# Tuning a nanobody against a Frankiaceae plasmid stabilization protein

The target is a plasmid stabilization system protein from Frankiaceae.

Target sequence: MARYTIRWVTYAEQQRDTLPSESRHDLEALLNRLINDPRRQGTYDKRTELWRTVFGYGLLTYSIEDRWVTITVLRATWIG

Starting nanobody, numbered sequentially along the chain: QVKLEESGGGLVQAGGSLRLSCAASERNLDDALMAWFRQAPGAEREFVAVIVLLGGRTYYADSVKGRFTISRDNAKVTVYLQMNNLKREDTAVYFCAVRLDWGKMSDEGKYDYWGQGTQVTVSS

Folding the sequences together gives this model.
Amino acid sequence: MARYTIRWVTYAEQQRDTLPSESRHDLEALLNRLINDPRRQGTYDKRTELWRTVFGYGLLTYSIEDRWVTITVLRATWIG
Amino acid sequence: QVKLEESGGGLVQAGGSLRLSCAASERNLDDALMAWFRQAPGAEREFVAVIVLLGGRTYYADSVKGRFTISRDNAKVTVYLQMNNLKREDTAVYFCAVRLDWGKMSDEGKYDYWGQGTQVTVSS
């Protein structure tokens, strides 16, 4: 079974680093599910060509690169 | 386009309760934010409460936490605001709003659709 590598663009990495501590468990659980089956975890948006999924009060926006077995996180947005 | 229809406002005594409703015209809002804002006379509009339709998580302004509860009807895209232990400072026009793209819940300029508002007046 393929296990995806998660890559964070700089903007998303900064967003991740500012997330509240309460989000950490939900995000870590989501990331573990993403590396095993990224298409099952979210919804594809044709307009942006990106995937979206939730982790508690957060929204993760990502792309899937099957050729390099890589998930690129473009945004990690908190509603708070 | 989403049409929002608020109802349930009125005059209520301090300490009393009131329930506001917001019915949305579209069913395809599954991952939107639906929120209540309020505006008292002479004040800026302020955030009150939000429900994330996907998953049902809720968040409240500090001034209403513990007294107000936002919820939704499982069968419809209808959101409620249960307001308990009402105070004079809760007097305002209450607006239902929808944000299609996730972001900071209190950023009113980013909300895509707004209702016309419903008046809540709390008398002493």

Every structure and binding effect here is computed, so however plausible, none is a measurement.

## CDR3 and its neighbouring loops

What is the impact of Y59Q with M105L on binding strength?

Result: Predicted binding strength decreases. In the starting baseline, the backbone of CDR3's Met105 hydrogen-bonds to that of target Ile79, while CDR2's Tyr59 makes no lasting contact. The mutant cannot be placed reliably, and either mutation could be responsible.

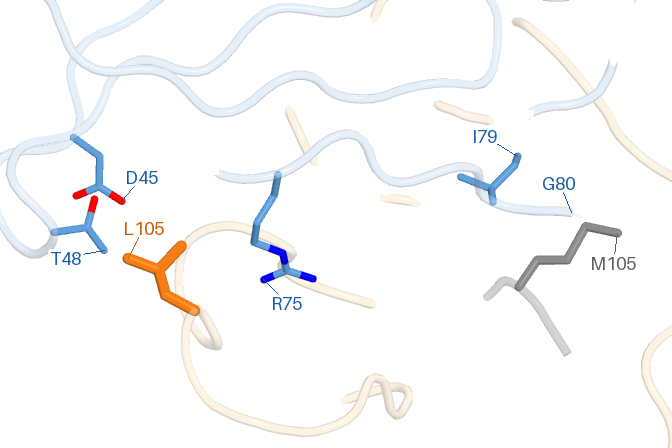
M105L on the earlier design's pose near target Ile79 and Gly80, with the old side chain gray, the new one orange and target residues blue. Throughout, dashed lines are the polar contacts of just the one model drawn; the text follows the consensus of the predictions, so the two can differ.

Do L33I and G103R make the binder stick better?

Result: No, they make predicted binding worse. Binder Leu33, in CDR1, grazes target Ile79, and CDR3's Gly103 brushes target Thr77, Trp78 and Ile79. No dependable pose emerges. Arginine may crowd that spot, though this pair cannot show it.

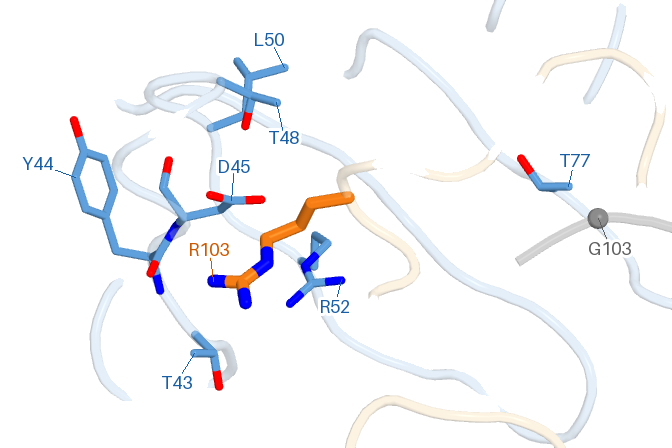
G103R on the earlier design's pose, with target Asp45, Arg52 and Thr77.

Does Y59H with D101R compromise binding?

Result: Yes, modelled binding is compromised. Binder Tyr59 is replaced again, and the mutant's position is uncertain. CDR3's Asp101 lightly touches target Arg75, so reversing its charge could cause repulsion, but the two effects are inseparable.

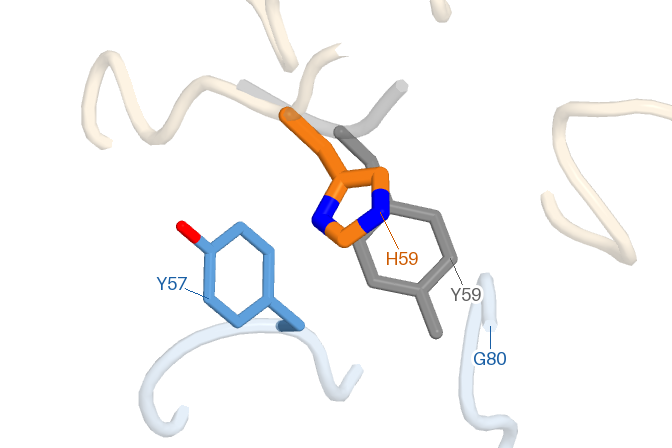
Y59H with target Tyr57 and Gly80.

How does M105Y alone affect binding strength?

Result: Predicted strength decreases, and no clear pose remains. Tyrosine has the same backbone atoms that binder Met105 uses to bond with target Ile79, so its rigid ring may keep the backbones from meeting.

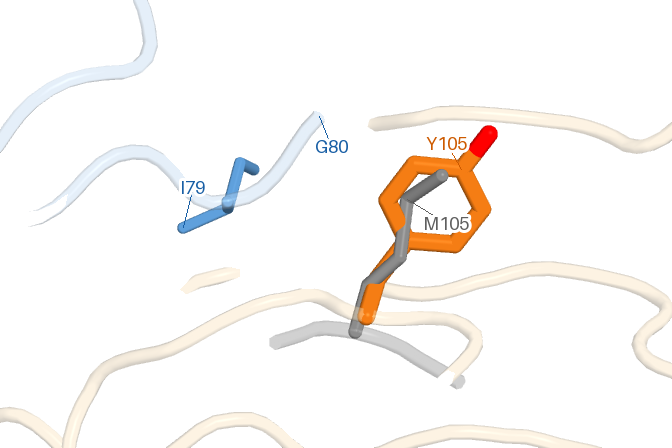
M105Y beside target Ile79 and Gly80.

Does G103N help the binder stick?

Result: No, binding is expected to worsen. Binder Gly103 only skims target Thr77 through Ile79, yet asparagine leaves the complex poorly defined. CDR3 may need glycine's small size or its unusual backbone freedom.

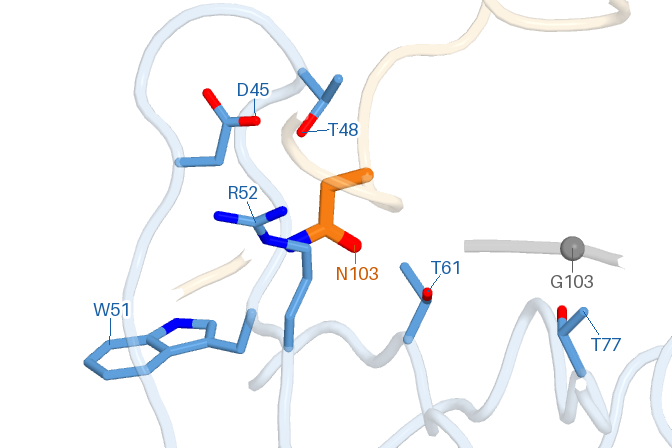
G103N on the earlier design's pose, with target Arg52, Thr61 and Thr77.

## CDR2, CDR3 and the target's strands

Does G55I compromise binding?

Result: It doesn't; it strengthens predicted binding. CDR2's Gly55 has no persistent contact, whereas Ile55 rests against the target strand formed by Arg52, Thr53 and Val54. Binder Val52 also gains contact with target Leu59. A branched hydrocarbon plausibly covers nonpolar surface that glycine leaves bare. This mutant becomes the baseline.

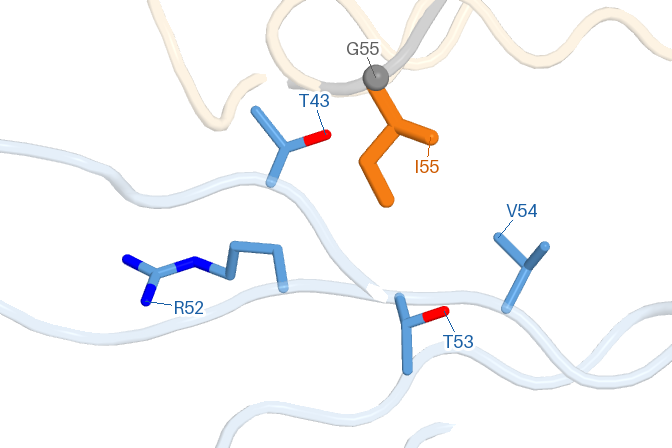
G55I, with the old binder laid onto the new pose, beside target Arg52, Thr53 and Val54.

What do G56D and M105Y do to binding strength?

Result: Predicted strength drops sharply, with no trustworthy pose. In this baseline, binder Met105 lies against target Tyr57 and Ile79 and keeps its backbone bond. CDR2's Gly56 has no regular partner, and aspartate's share of the loss is unknown.

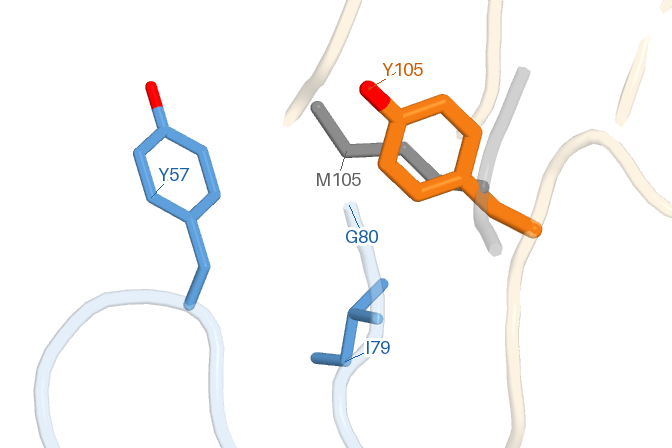
M105Y with target Tyr57, Ile79 and Gly80.

Does M105Y alone make this baseline stick better?

Result: No, it makes modelled binding much worse. The pose is again uncertain, so tyrosine is enough without G56D. Binder Met105's flexible chain probably fits between target Tyr57 and Ile79 in a way a ring cannot.

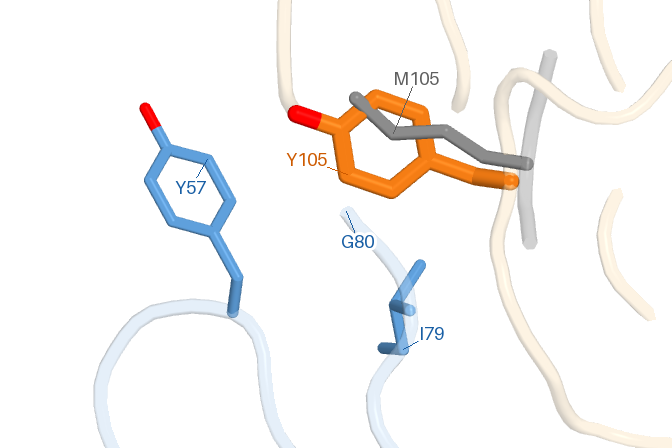
The single mutation M105Y beside target Tyr57, Ile79 and Gly80.

Does G103F compromise binding?

Result: Yes, predicted binding suffers badly. Binder Gly103's light touch on target Thr77 through Ile79 gives way to an unresolved pose. Charged, polar and aromatic replacements have all lost, the last two alone, suggesting little tolerance for a side chain.

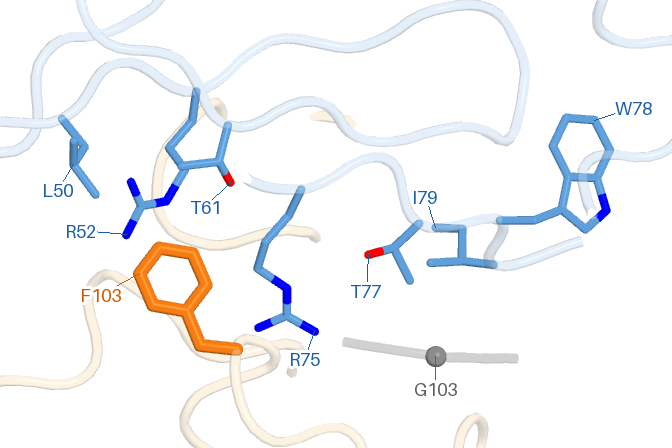
G103F on the earlier design's pose, with target Thr77, Trp78 and Ile79.

## CDR1 and the hydrophobic contacts

What is the impact of N28Y with Y59M?

Result: Computed binding strength falls steeply. CDR1's Asn28 just reaches target Arg47. Binder Tyr59 now hydrogen-bonds to the backbone of target Gly56 and leans on target Tyr57 and Ile79. Methionine lacks both ring and hydroxyl, which may explain the unsettled pose, though N28Y could contribute.

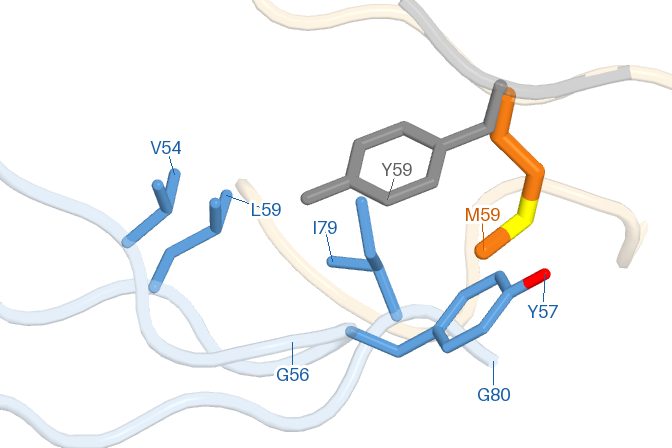
Y59M on the earlier design's pose, with target Gly56, Tyr57 and Ile79.

Does D31G improve the binder's grip?

Result: No, predicted binding is far worse, and the placement is unreliable. CDR1's Asp31 forms salt bridges with target Arg47 and Arg52 despite sitting near the like-charged target Asp45. Glycine removes attraction and repulsion together, and the attraction apparently matters more.

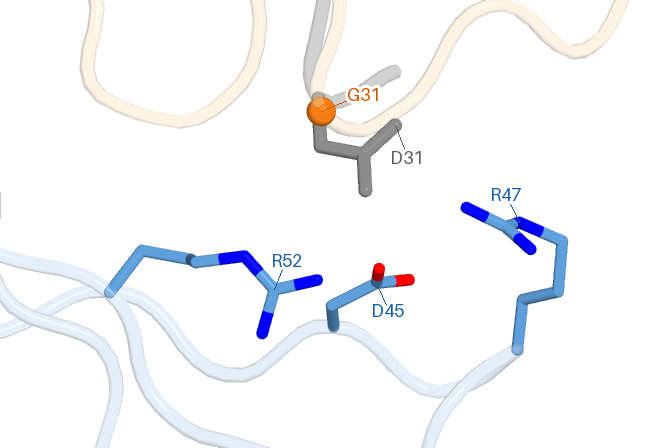
D31G on the earlier design's pose, with target Asp45, Arg47 and Arg52.

Does I55W with M105L compromise binding?

Result: Yes, severely, in the prediction. The mutations alter binder Ile55's contact with target Arg52 through Val54 and binder Met105's with target Tyr57 and Ile79. No convincing pose follows. Tryptophan may be too bulky, leucine may fit poorly, or both.

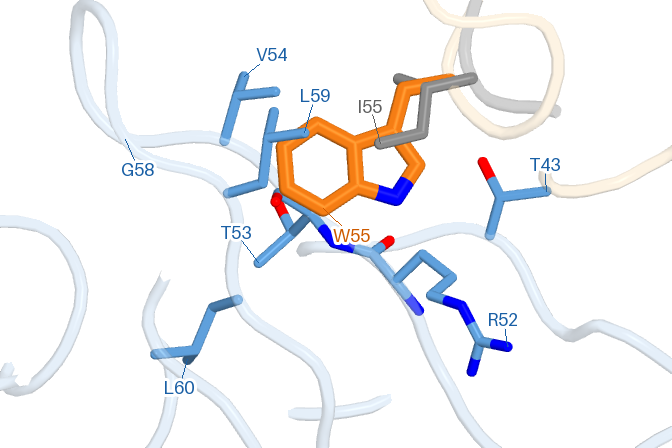
I55W on the earlier design's pose, with target Arg52, Thr53 and Val54.

## Charged positions in CDR3 and CDR1

How do D107T and K110E affect binding strength?

Result: Predicted strength increases greatly. Neither CDR3 position holds a contact with the target before or after, so direct contacts don't explain this. Elsewhere, binder Asp31 gains a salt bridge with target Arg75, and binder Trp102 reaches target Leu60. The pair may reshape CDR3, or its extra net negative charge may suit the target's arginines. Both mutations join G55I in the baseline.

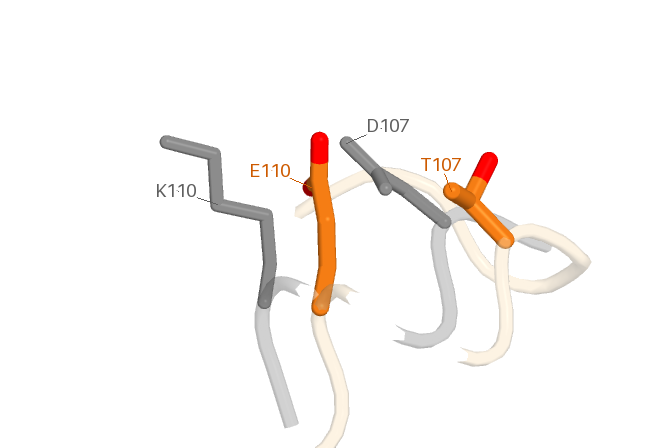
D107T and K110E, with no target residue close enough to draw.

Does D31Q make the binder stick better?

Result: No, expected binding is much worse. Binder Asp31 bridges target Arg52 and Arg75, while neutral Gln31 touches target Arg52 and hydrogen-bonds to target Asp45. Binder Leu54 gains contact with that aspartate, but binder Asp30 loses its salt bridge to target Arg47, and binder Trp102 leaves target Leu60 and Arg75. Together with D31G, this suggests the negative charge anchors the interface.

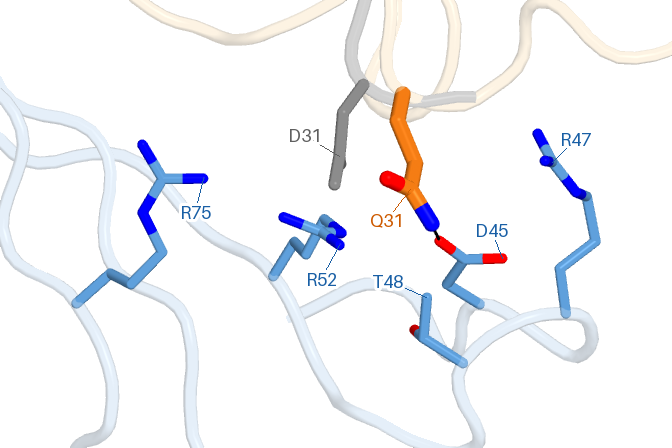
D31Q with target Asp45, Arg47, Arg52 and Arg75.

Does reverting two positions, with I55G and T107D, compromise binding?

Result: Yes, predicted binding is heavily compromised. Binder Gly55 gives up the contact with target Arg52 through Val54, while position 107 stays uninvolved. Binder Asp31 now lies against target Arg52 but loses its bridge to Arg75. Binder Asp30 parts from target Arg47, and binder Trp102 from target Leu60. Keeping K110E is not enough, though the cost of each reversion is unclear.

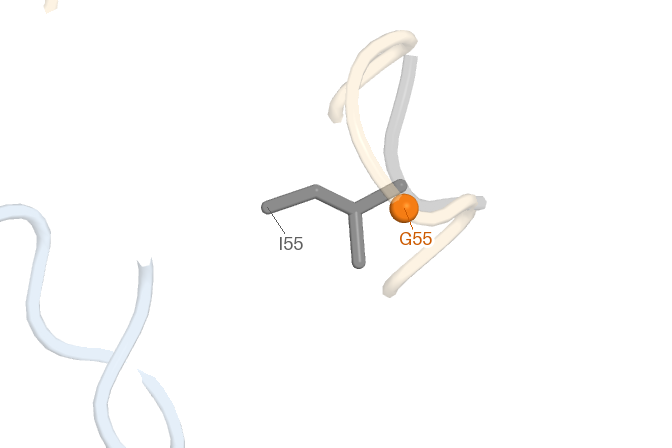
I55G, with the old binder laid onto the new pose and no target residue close enough to draw.

## Side-chain shape in CDR2 and CDR3

What is the impact of I55L with W102F?

Result: Modelled binding strength decreases sharply, leaving the pose in doubt. CDR3's Trp102 spans target Arg52, Leu59, Leu60, Arg75 and Thr77, and phenylalanine may cover too little of that patch. Leucine also shifts the branch that binder Ile55 presents to target Arg52 through Val54, so neither mutation can be singled out.

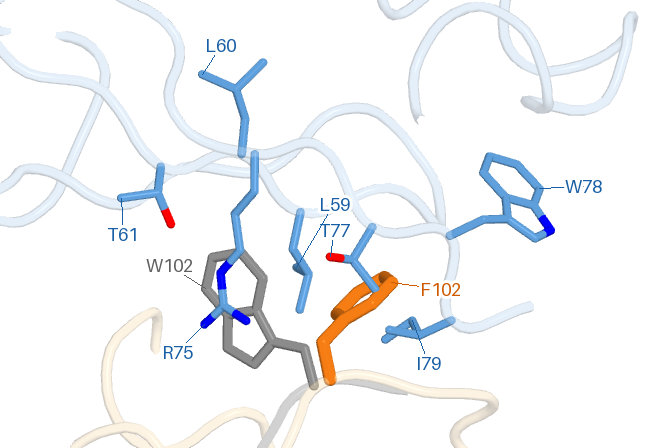
W102F on the earlier design's pose, with target Leu59, Leu60, Arg75 and Thr77.

Does Y59K help the binder stick?

Result: No, it makes predicted binding far worse, with no settled pose. Binder Tyr59 bonds to the backbone of target Gly56 and nestles against target Tyr57 and Ile79. Lysine can donate a hydrogen bond but has no ring. Tyrosine's particular shape and hydroxyl seem to matter, consistent with the paired glutamine, histidine and methionine mutants.

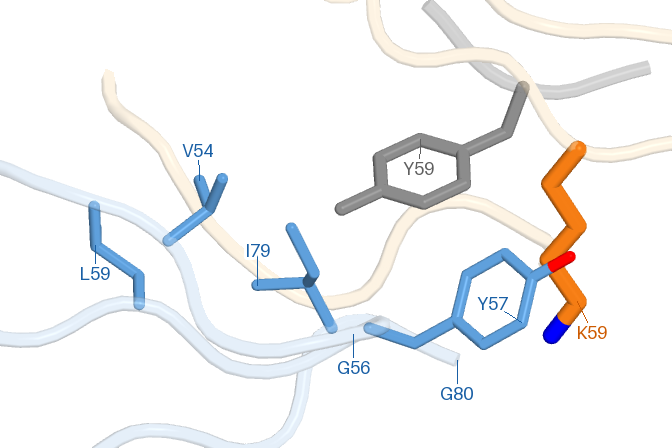
Y59K with target Gly56, Tyr57 and Ile79.

Does M105I compromise binding?

Result: Yes, computed binding weakens greatly. Binder Met105 touches target Tyr57 and shares its backbone bond with target Ile79, but the mutant cannot be positioned with confidence. Isoleucine is hydrophobic and similar in size, so the site probably needs an unbranched, flexible chain, which leucine and tyrosine also lack.

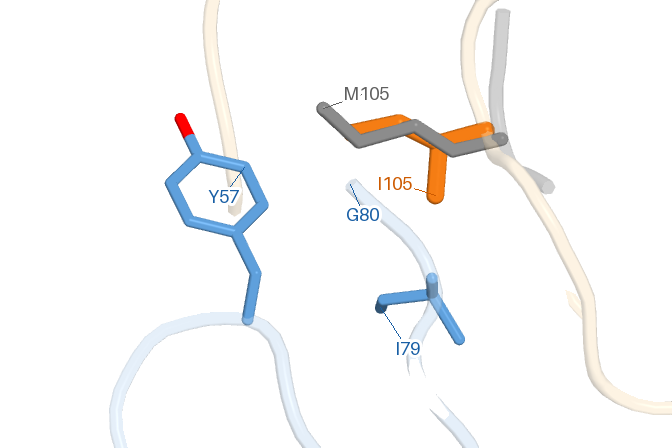
M105I with target Tyr57, Ile79 and Gly80.

## What the target wants from a binder

The best design carries G55I, D107T and K110E. It has a confidently modelled interface and is predicted to bind far better than the start.

Final sequence: QVKLEESGGGLVQAGGSLRLSCAASERNLDDALMAWFRQAPGAEREFVAVIVLLIGRTYYADSVKGRFTISRDNAKVTVYLQMNNLKREDTAVYFCAVRLDWGKMSTEGEYDYWGQGTQVTVSS

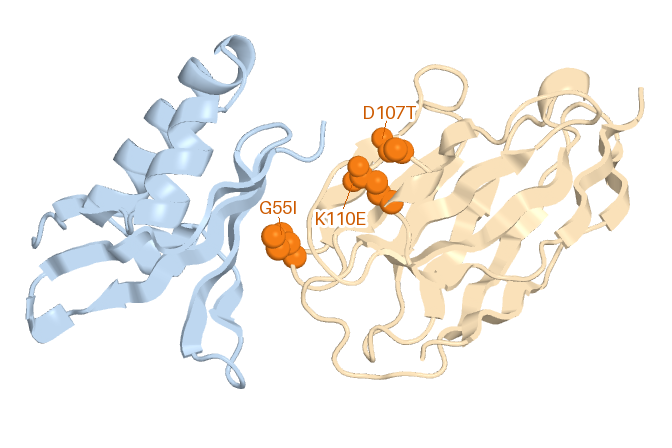
The whole final complex, with the target pale blue, the binder pale orange and side chains that differ from the start as orange spheres.

The predictions favor acidic side chains facing the target's arginines. Binder Asp31 pairs with target Arg52 and Arg75, and both neutral replacements lose heavily. Binder Asp30 pairs with target Arg47 and binder Asp101 with target Arg75, though neither is tested alone.

They also favor well-fitted hydrophobic groups. Binder Ile55 covers target Arg52 through Val54, and binder Trp102 lies across the strands around target Leu59. At target Tyr57 and Ile79, the preference is for binder Tyr59's ring and hydroxyl and for Met105's supple chain and backbone bond. Binder Thr107 and Glu110 help as a pair, apparently indirectly.

The changes to avoid, by these predictions, are removing the charge at binder position 31, replacing Tyr59, adding a side chain at 103, and putting a branched or aromatic residue at 105.